# Minibinder variants against a Dothideomycetidae ACB domain-containing protein

Target, an ACB domain-containing protein from Dothideomycetidae: MTSALTCILAPHPTNNAKPKQHKVPRPFTHHSTTITNKPQRHFNMVAEQSAEFTKAVEDSRKLKAKPSDDELLKLYGLFKQGTQDPPFEESKVPGTFEFKEKAKRAAWQKIVDEGVTPADAQARYVSLVNELKEKHGYEG

Starting minibinder: QSLEERARERFRMLDSAGSPDADLELVGDNEELAEALARYARRNGTPEQRRKAERVRWYYLYLRP

Co-folded model of the target and the binder:
């Protein structure tokens, strides 16, 4: 009986929960744990925006003096994480010579790596804009 | 109409717009025009015109998704 499936190895690890193995599916109970850190998109919405966040986005374009590049990149990353449109894992990776886009993605990546949720990102965006309004002035 | 001509037209409107939101509307969603506007203002503008154009440029580079 040379069942080709003697490559049994596999069974033990549930095997193939590994990468692209469709045949394994994770159809069984695995599922319930996976949602703990998954970006949950109910009703396909981008992250809901609080009124404070919406106002801060408007204010960020009315600063009287230019924030530093680091401040601008942080605002960008917090905005992208706060809106999830698209989520980081679905976003475009910049090309080799797109240096500005690389810097923007790196700033967003840092926030993702810190585990900042969309709601947290919105709150941090509001706080940062308020600091920038005090530091640089605001034409509102 | 060339990009430079469009930038020059928007530059003449920059002083009359008068607010940050109005300044952003001069270029719409056109990042290339925002860059050209900032270049034109750097060569031809007063310090205040340069500041306004640069803010439009930084918005499109960093603050719009």
């Amino acid at each position: 009986m040379t069942s080709a499936l003697t490559c049994i190895l596999a069974p033990h690890p549930t095997n193939n929960a590994k990468p692209k193995q469709h045949k394994v599916p994770r159809p069984f109970t695995h599922h319930s744990t996976t949602i703990t850190n998954k970006p949950q998109r109910h009703f396909n919405m981008v992250a809901e925006q609080s009124a404070e966040f919406t106002k801060a986005v408007e204010d960020s374009r009315k600063l009287k003096a230019k924030p530093s590049d680091d401040e601008l990149l942080k605002l960008y990353g917090l905005f992208k994480q706060g809106t999830q449109d698209p989520p980081f894992e679905e976003s475009k990776v910049p090309g080799t010579f797109e240096f500005k886009e690389k810097a923007k993605r790196a700033a967003w990546q840092k926030i993702v790596d810190e585990g900042v949720t969309p709601a947290d990102a919105q709150a941090r965006y509001v706080s940062l804009v308020n600091e920038l309004k005090e530091k640089h002035g605001y034409e509102g | 109409q060339s990009l430079e001509e469009r930038a020059r037209e928007r530059f003449r409107m920059l002083d009359s717009a008068g607010s940050p939101d109005a300044d952003l509307e001069l270029v719409g969603d056109n990042e290339e025009l925002a860059e050209a506007l900032a270049r034109y203002a750097r060569r031809n503008g007063t310090p205040e015109q340069r500041r306004k154009a640069e803010r439009v440029r930084w918005y499109y580079l960093y603050l719009r998704p």

All structures and effects on binding described here come from computation, and none has been measured.

## Helix 2 and the target's R61 and K62

D21→E ranks worse than the starting design, the initial running best. D21, in the binder's helix 2, forms salt bridges with the target's R61 and K62, whereas the variant cannot be placed reliably on the target. Glutamate keeps the charge but is one carbon longer, so reach probably matters here.

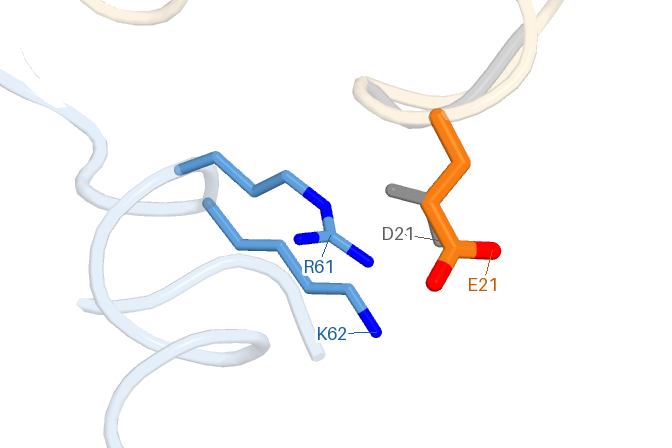
D21→E overlaid on the earlier pose near target R61 and K62, with the old side chain gray, the new one orange and target residues blue. In every panel, a dashed line is a polar contact in that particular model; the text goes by what most predictions agree on, which may be fewer bonds.

For P20→E/E31→D the predicted effect is negative. The binder's P20 rests against target K62 and E139, while E31, in helix 3, only grazes target K100. The variant's position is uncertain. A glutamate at 20 might be repelled by E139, but neither replacement is tested alone.

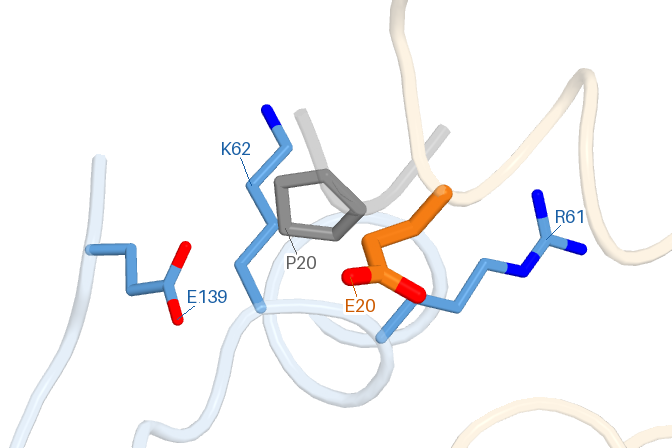
P20→E with target R61, K62 and E139.

D21→F/L63→K ranks far worse, and no dependable complex emerges. Phenylalanine cannot make the salt bridges of D21, and lysine brings a charge to where the binder's L63, in helix 4, lies against target L72 and L75. Either mismatch could account for the result.

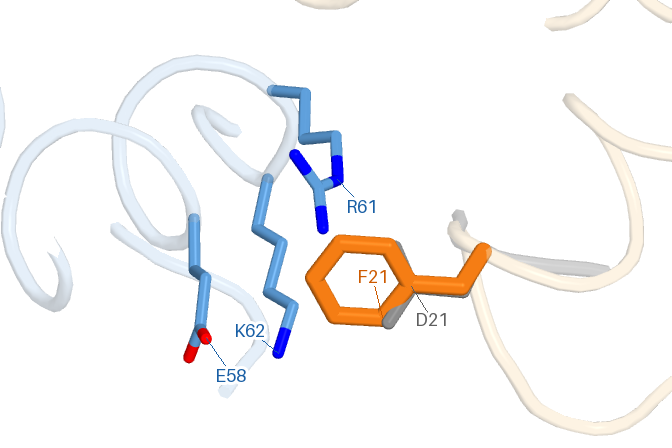
D21→F overlaid on the earlier pose, with target E58, R61 and K62.

## Helix 4 and the target's loop and leucines

R55→G has a negative predicted effect. The binder's R55 donates a hydrogen bond to the backbone of target L63 and pairs with target E139. Glycine can do neither and also tends to destabilize helices, which may be why the docking becomes uncertain.

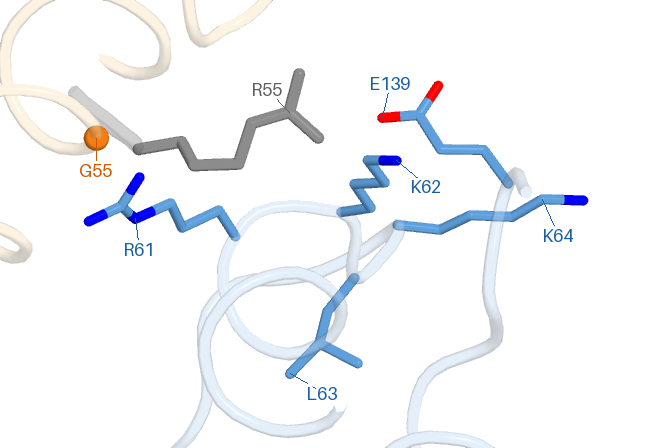
R55→G with target K62, L63, K64 and E139.

The variant R57→E/W58→R ranks worse and lacks a trustworthy pose. The binder's R57 has no lasting contact with the target, but W58 lies against target K66 and L72. Exchanging that ring for a positive charge beside a lysine is the likelier cause, though the pair cannot be separated.

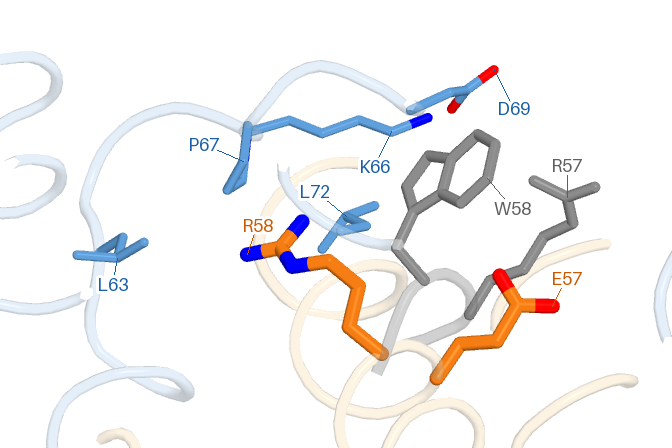
W58→R and R57→E with target K66, P67, D69 and L72.

With P20→F/L63→H, the predicted effect is negative and the binding mode unresolved. A bulky ring replaces the compact proline next to target K62 and E139, and a polar ring replaces the leucine that meets target L72 and L75. Either may fit poorly.

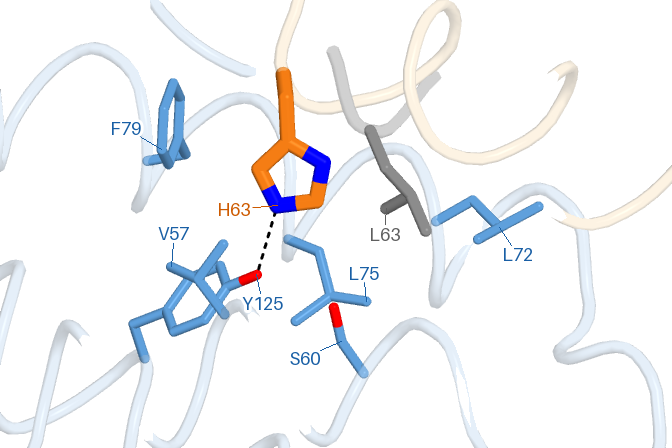
L63→H with target S60, L72, L75 and F79.

W58→Y/Y59→D ranks worse, with no reliable placement. Position 58 stays aromatic, so it could in principle still cover target K66 and L72. The binder's Y59 lies against target R61, and aspartate, although opposite in charge to arginine, offers no comparable flat surface. That loss may be responsible, but this variant cannot establish it.

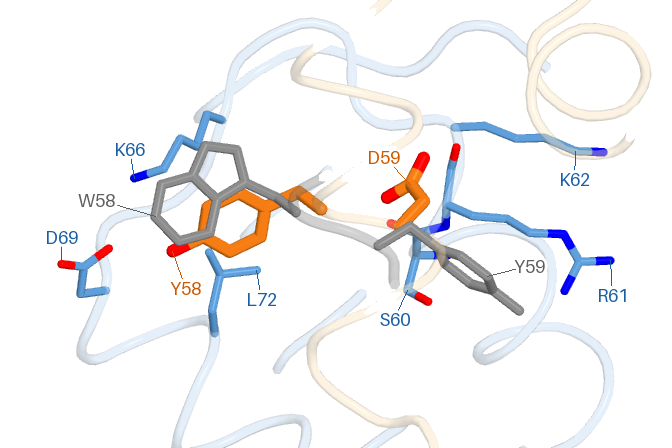
W58→Y and Y59→D overlaid on the earlier pose, with target R61, K66 and L72.

Y62→W ranks about level with the running best. The binder's Y62 touches target L72 and L73; tryptophan keeps these and also reaches D69 and K100. Elsewhere, binder R55 gains contact with target K62, while binder R51 loses its hydrogen bond to the backbone of target K64. Gains and losses may cancel, and tyrosine stays.

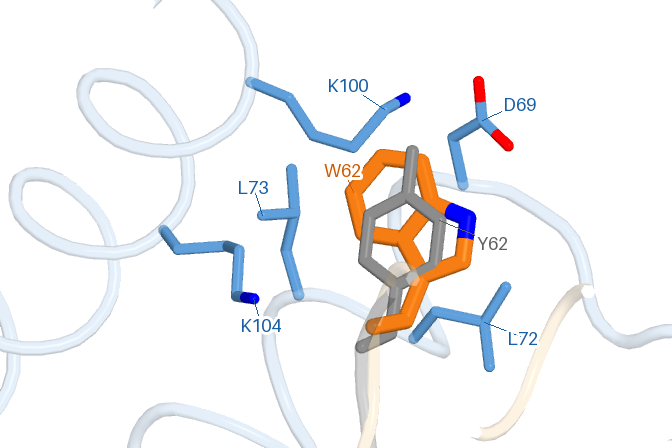
Y62→W with target D69, L72, L73 and K100.

## Contacts shared between helices 2 and 4

The predicted effect of P20→F/D21→E is negative. Both binder positions face target K62, and their contacts cannot be followed in the poorly defined complex. Since D21→E ranks worse by itself, this says little about phenylalanine at 20.

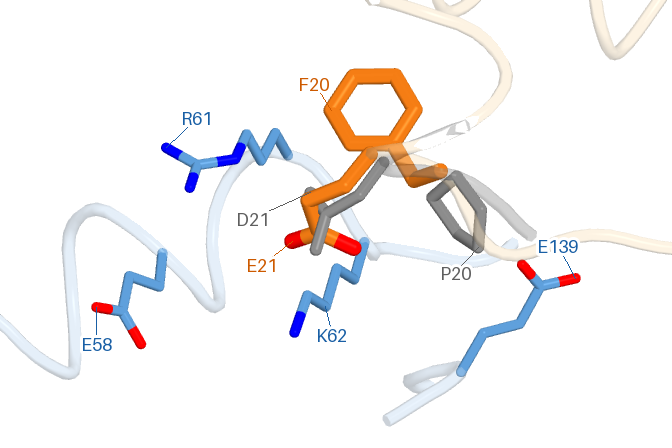
P20→F and D21→E overlaid on the earlier pose, with target R61, K62 and E139.

L24→Q/L61→I also ranks worse, without a settled pose. The binder's L24, in helix 2, leans on target R61. Its L61, in helix 4, touches target K100 and makes a backbone hydrogen bond to target K104. Glutamine may give up nonpolar contact, and isoleucine, branched close to the backbone, may suit the helix less well; their shares are unknown.

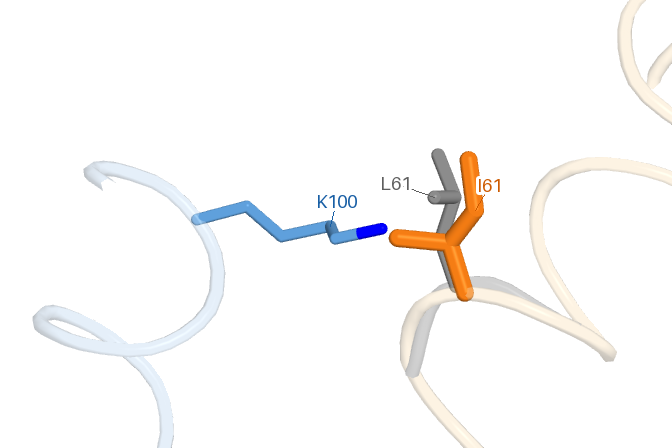
L61→I overlaid on the earlier pose, with target K100.

W58→Y/L61→Q ranks better and becomes the running best. Y58 keeps the tryptophan's contacts with target K66 and L72 and adds P67. Q61 retains the contact with K100 and the backbone bond to K104. The binder's L63 now also touches target S60, its E54 meets target K66, and its R57 comes near that same lysine, a like charge.

The smaller ring may sit more snugly against the target's loop, and glutamine may suit the lysine-rich surroundings, but neither can take sole credit. Tyrosine's acceptance here does point toward Y59→D as the problem in the earlier pair.

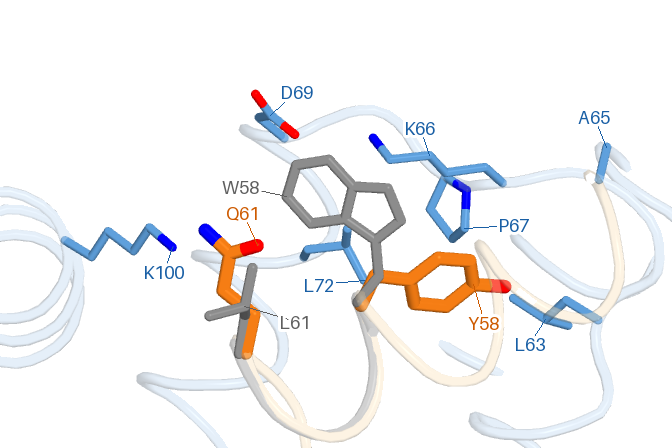
W58→Y and L61→Q with target K66, P67, L72 and K100.

L24→M/R51→Q ranks far worse, and its position on the target is unclear. Methionine keeps a nonpolar side chain by target R61. Glutamine, however, is neutral and shorter than the binder's R51, which bonds to the backbone of target K64 and forms a salt bridge with E139. Losing the arginine is the more plausible cause, though it is not isolated.

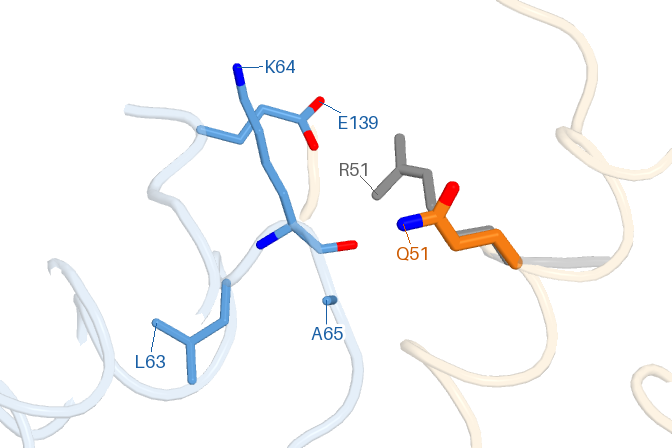
R51→Q overlaid on the earlier pose, with target L63, K64 and E139.

L63→F alone has a strongly negative predicted effect. In the running best this binder leucine sits against target S60, L72 and L75, and with phenylalanine no convincing complex forms. Both side chains are hydrophobic, so the site appears to select for size and shape as well.

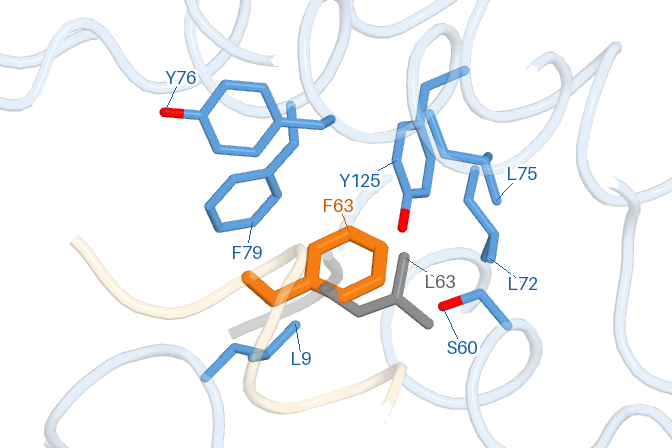
L63→F with target S60, L72, L75, Y76 and F79.

## The binder's periphery and its helical contacts

F11→V ranks far better and is carried forward. Neither residue at this position in the binder's helix 1 has a persistent target contact. Elsewhere, binder L63 gains contact with target R61, binder E35 loses a salt bridge to target K100, and binder E54 and R57 no longer engage target K66.

Relief of the repulsion between R57 and K66 may help, but these shifts do not readily explain so large a gain. The smaller valine might alter how the binder's own helices fit together.

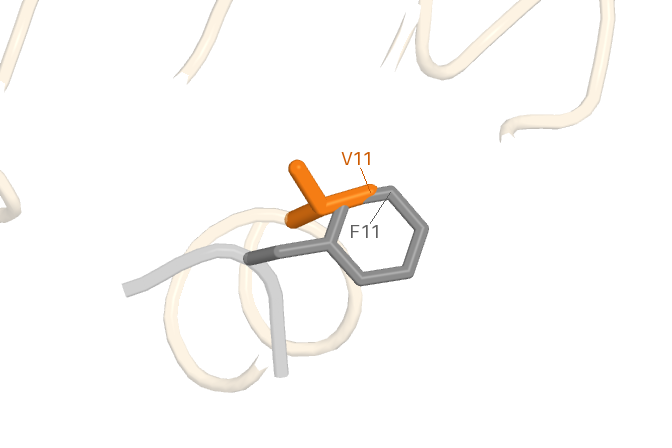
F11→V, with no target residue close enough to draw.

For R55→G/L63→I the predicted effect is strongly negative, with no dependable pose. Glycine again removes the links to the target's L63 backbone and E139. Isoleucine changes the branching of the binder side chain that now touches target S60, R61 and L75. R55→G is already unfavorable alone in the starting design, so isoleucine's contribution remains uncertain.

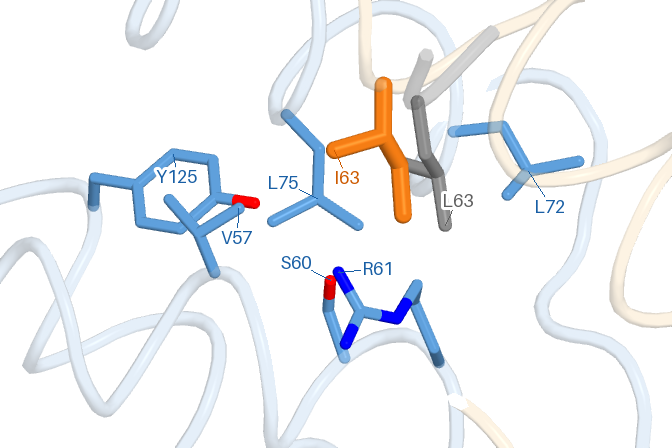
L63→I with target S60, R61, L72 and L75.

N44→Y/K52→R ranks better, and both replacements enter the running best. The binder's positions 44, in helix 3, and 52, in helix 4, make no sustained target contact before or after. The contacts therefore offer no explanation, and the gain belongs to the pair.

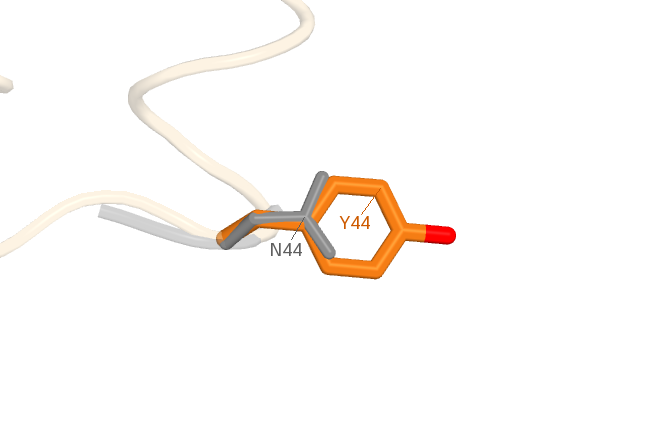
N44→Y, with no target residue near enough to show.

L24→I/T46→S leaves the ranking essentially unchanged and is not kept. By now the binder's L24 only brushes target R61; isoleucine makes fuller contact, with no evident benefit. Position 46, in a binder loop, stays clear of the target as either residue.

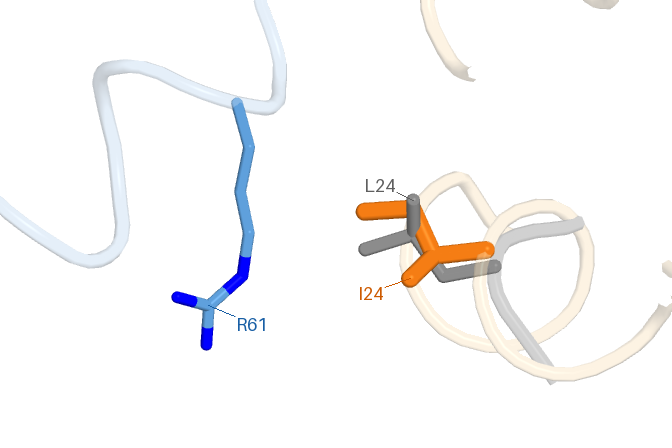
L24→I with target R61.

P47→A has a roughly neutral predicted effect, so proline stays. This position at the start of the binder's helix 4 holds no regular target contact in either form, which fits its tolerance of the replacement.

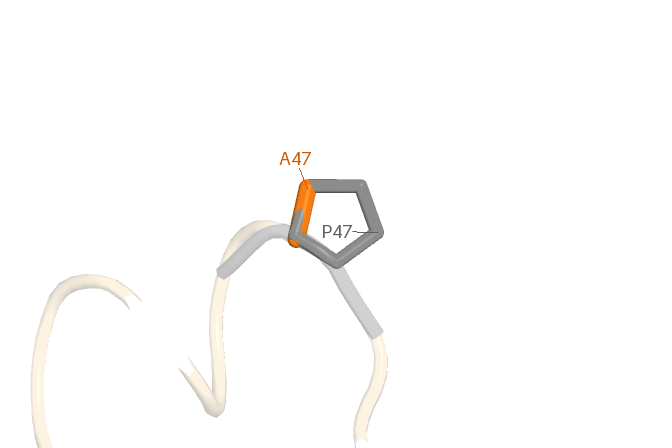
P47→A, with no target residue within drawing range.

## The resulting interface

The best design overall carries F11→V/N44→Y/K52→R/W58→Y/L61→Q. It ranks far better than the start, and its interface is predicted with confidence.

Its sequence is: QSLEERARERVRMLDSAGSPDADLELVGDNEELAEALARYARRYGTPEQRRRAERVRYYYQYLRP

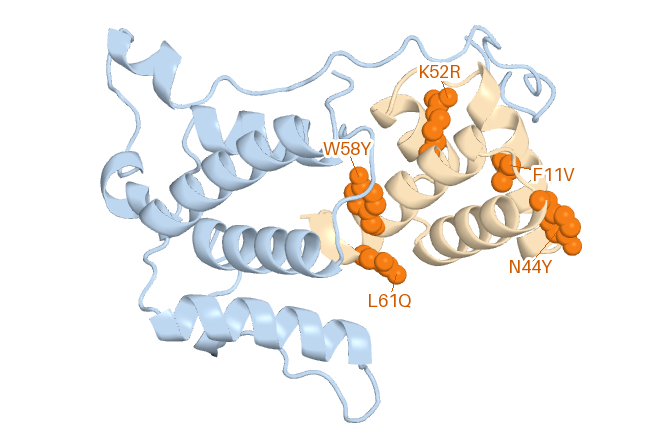
The final complex, with the target pale blue, the binder pale orange and the side chains that differ from the start as orange spheres.

## What the target wants from a binder

The predictions favor short aspartate at binder position 21, paired with target R61, beside P20 resting on target K62 and E139. They also favor arginines at 51 and 55, which both pair with target E139 and bond to the target backbone at K64 and L63, respectively. The evidence is direct for D21 and R55, and comes from paired replacements for P20 and R51.

Further along helix 4, the favored surface is aromatic and hydrophobic. Binder Y58 covers target K66, P67 and L72, and Y59 lies against R61. Y62 meets target L72, L73, K100 and K104 and hydrogen-bonds to K100; tryptophan there ranks about the same in the starting design. Binder L63 fits against target S60 and L75, and every variant that replaces it ranks worse, although only phenylalanine is tested alone. Binder Q61 bonds through its backbone to target K104, and P65 rests on target F79.

The predictions argue against lengthening D21, removing either arginine or putting a bulky ring at 63, and less directly against charges at 58, 59 or 63. Additional contacts do not by themselves raise the ranking. Positions away from the target also deserve attention, since valine at 11 and the Y44/R52 pair both improve predicted binding without any steady contact of their own.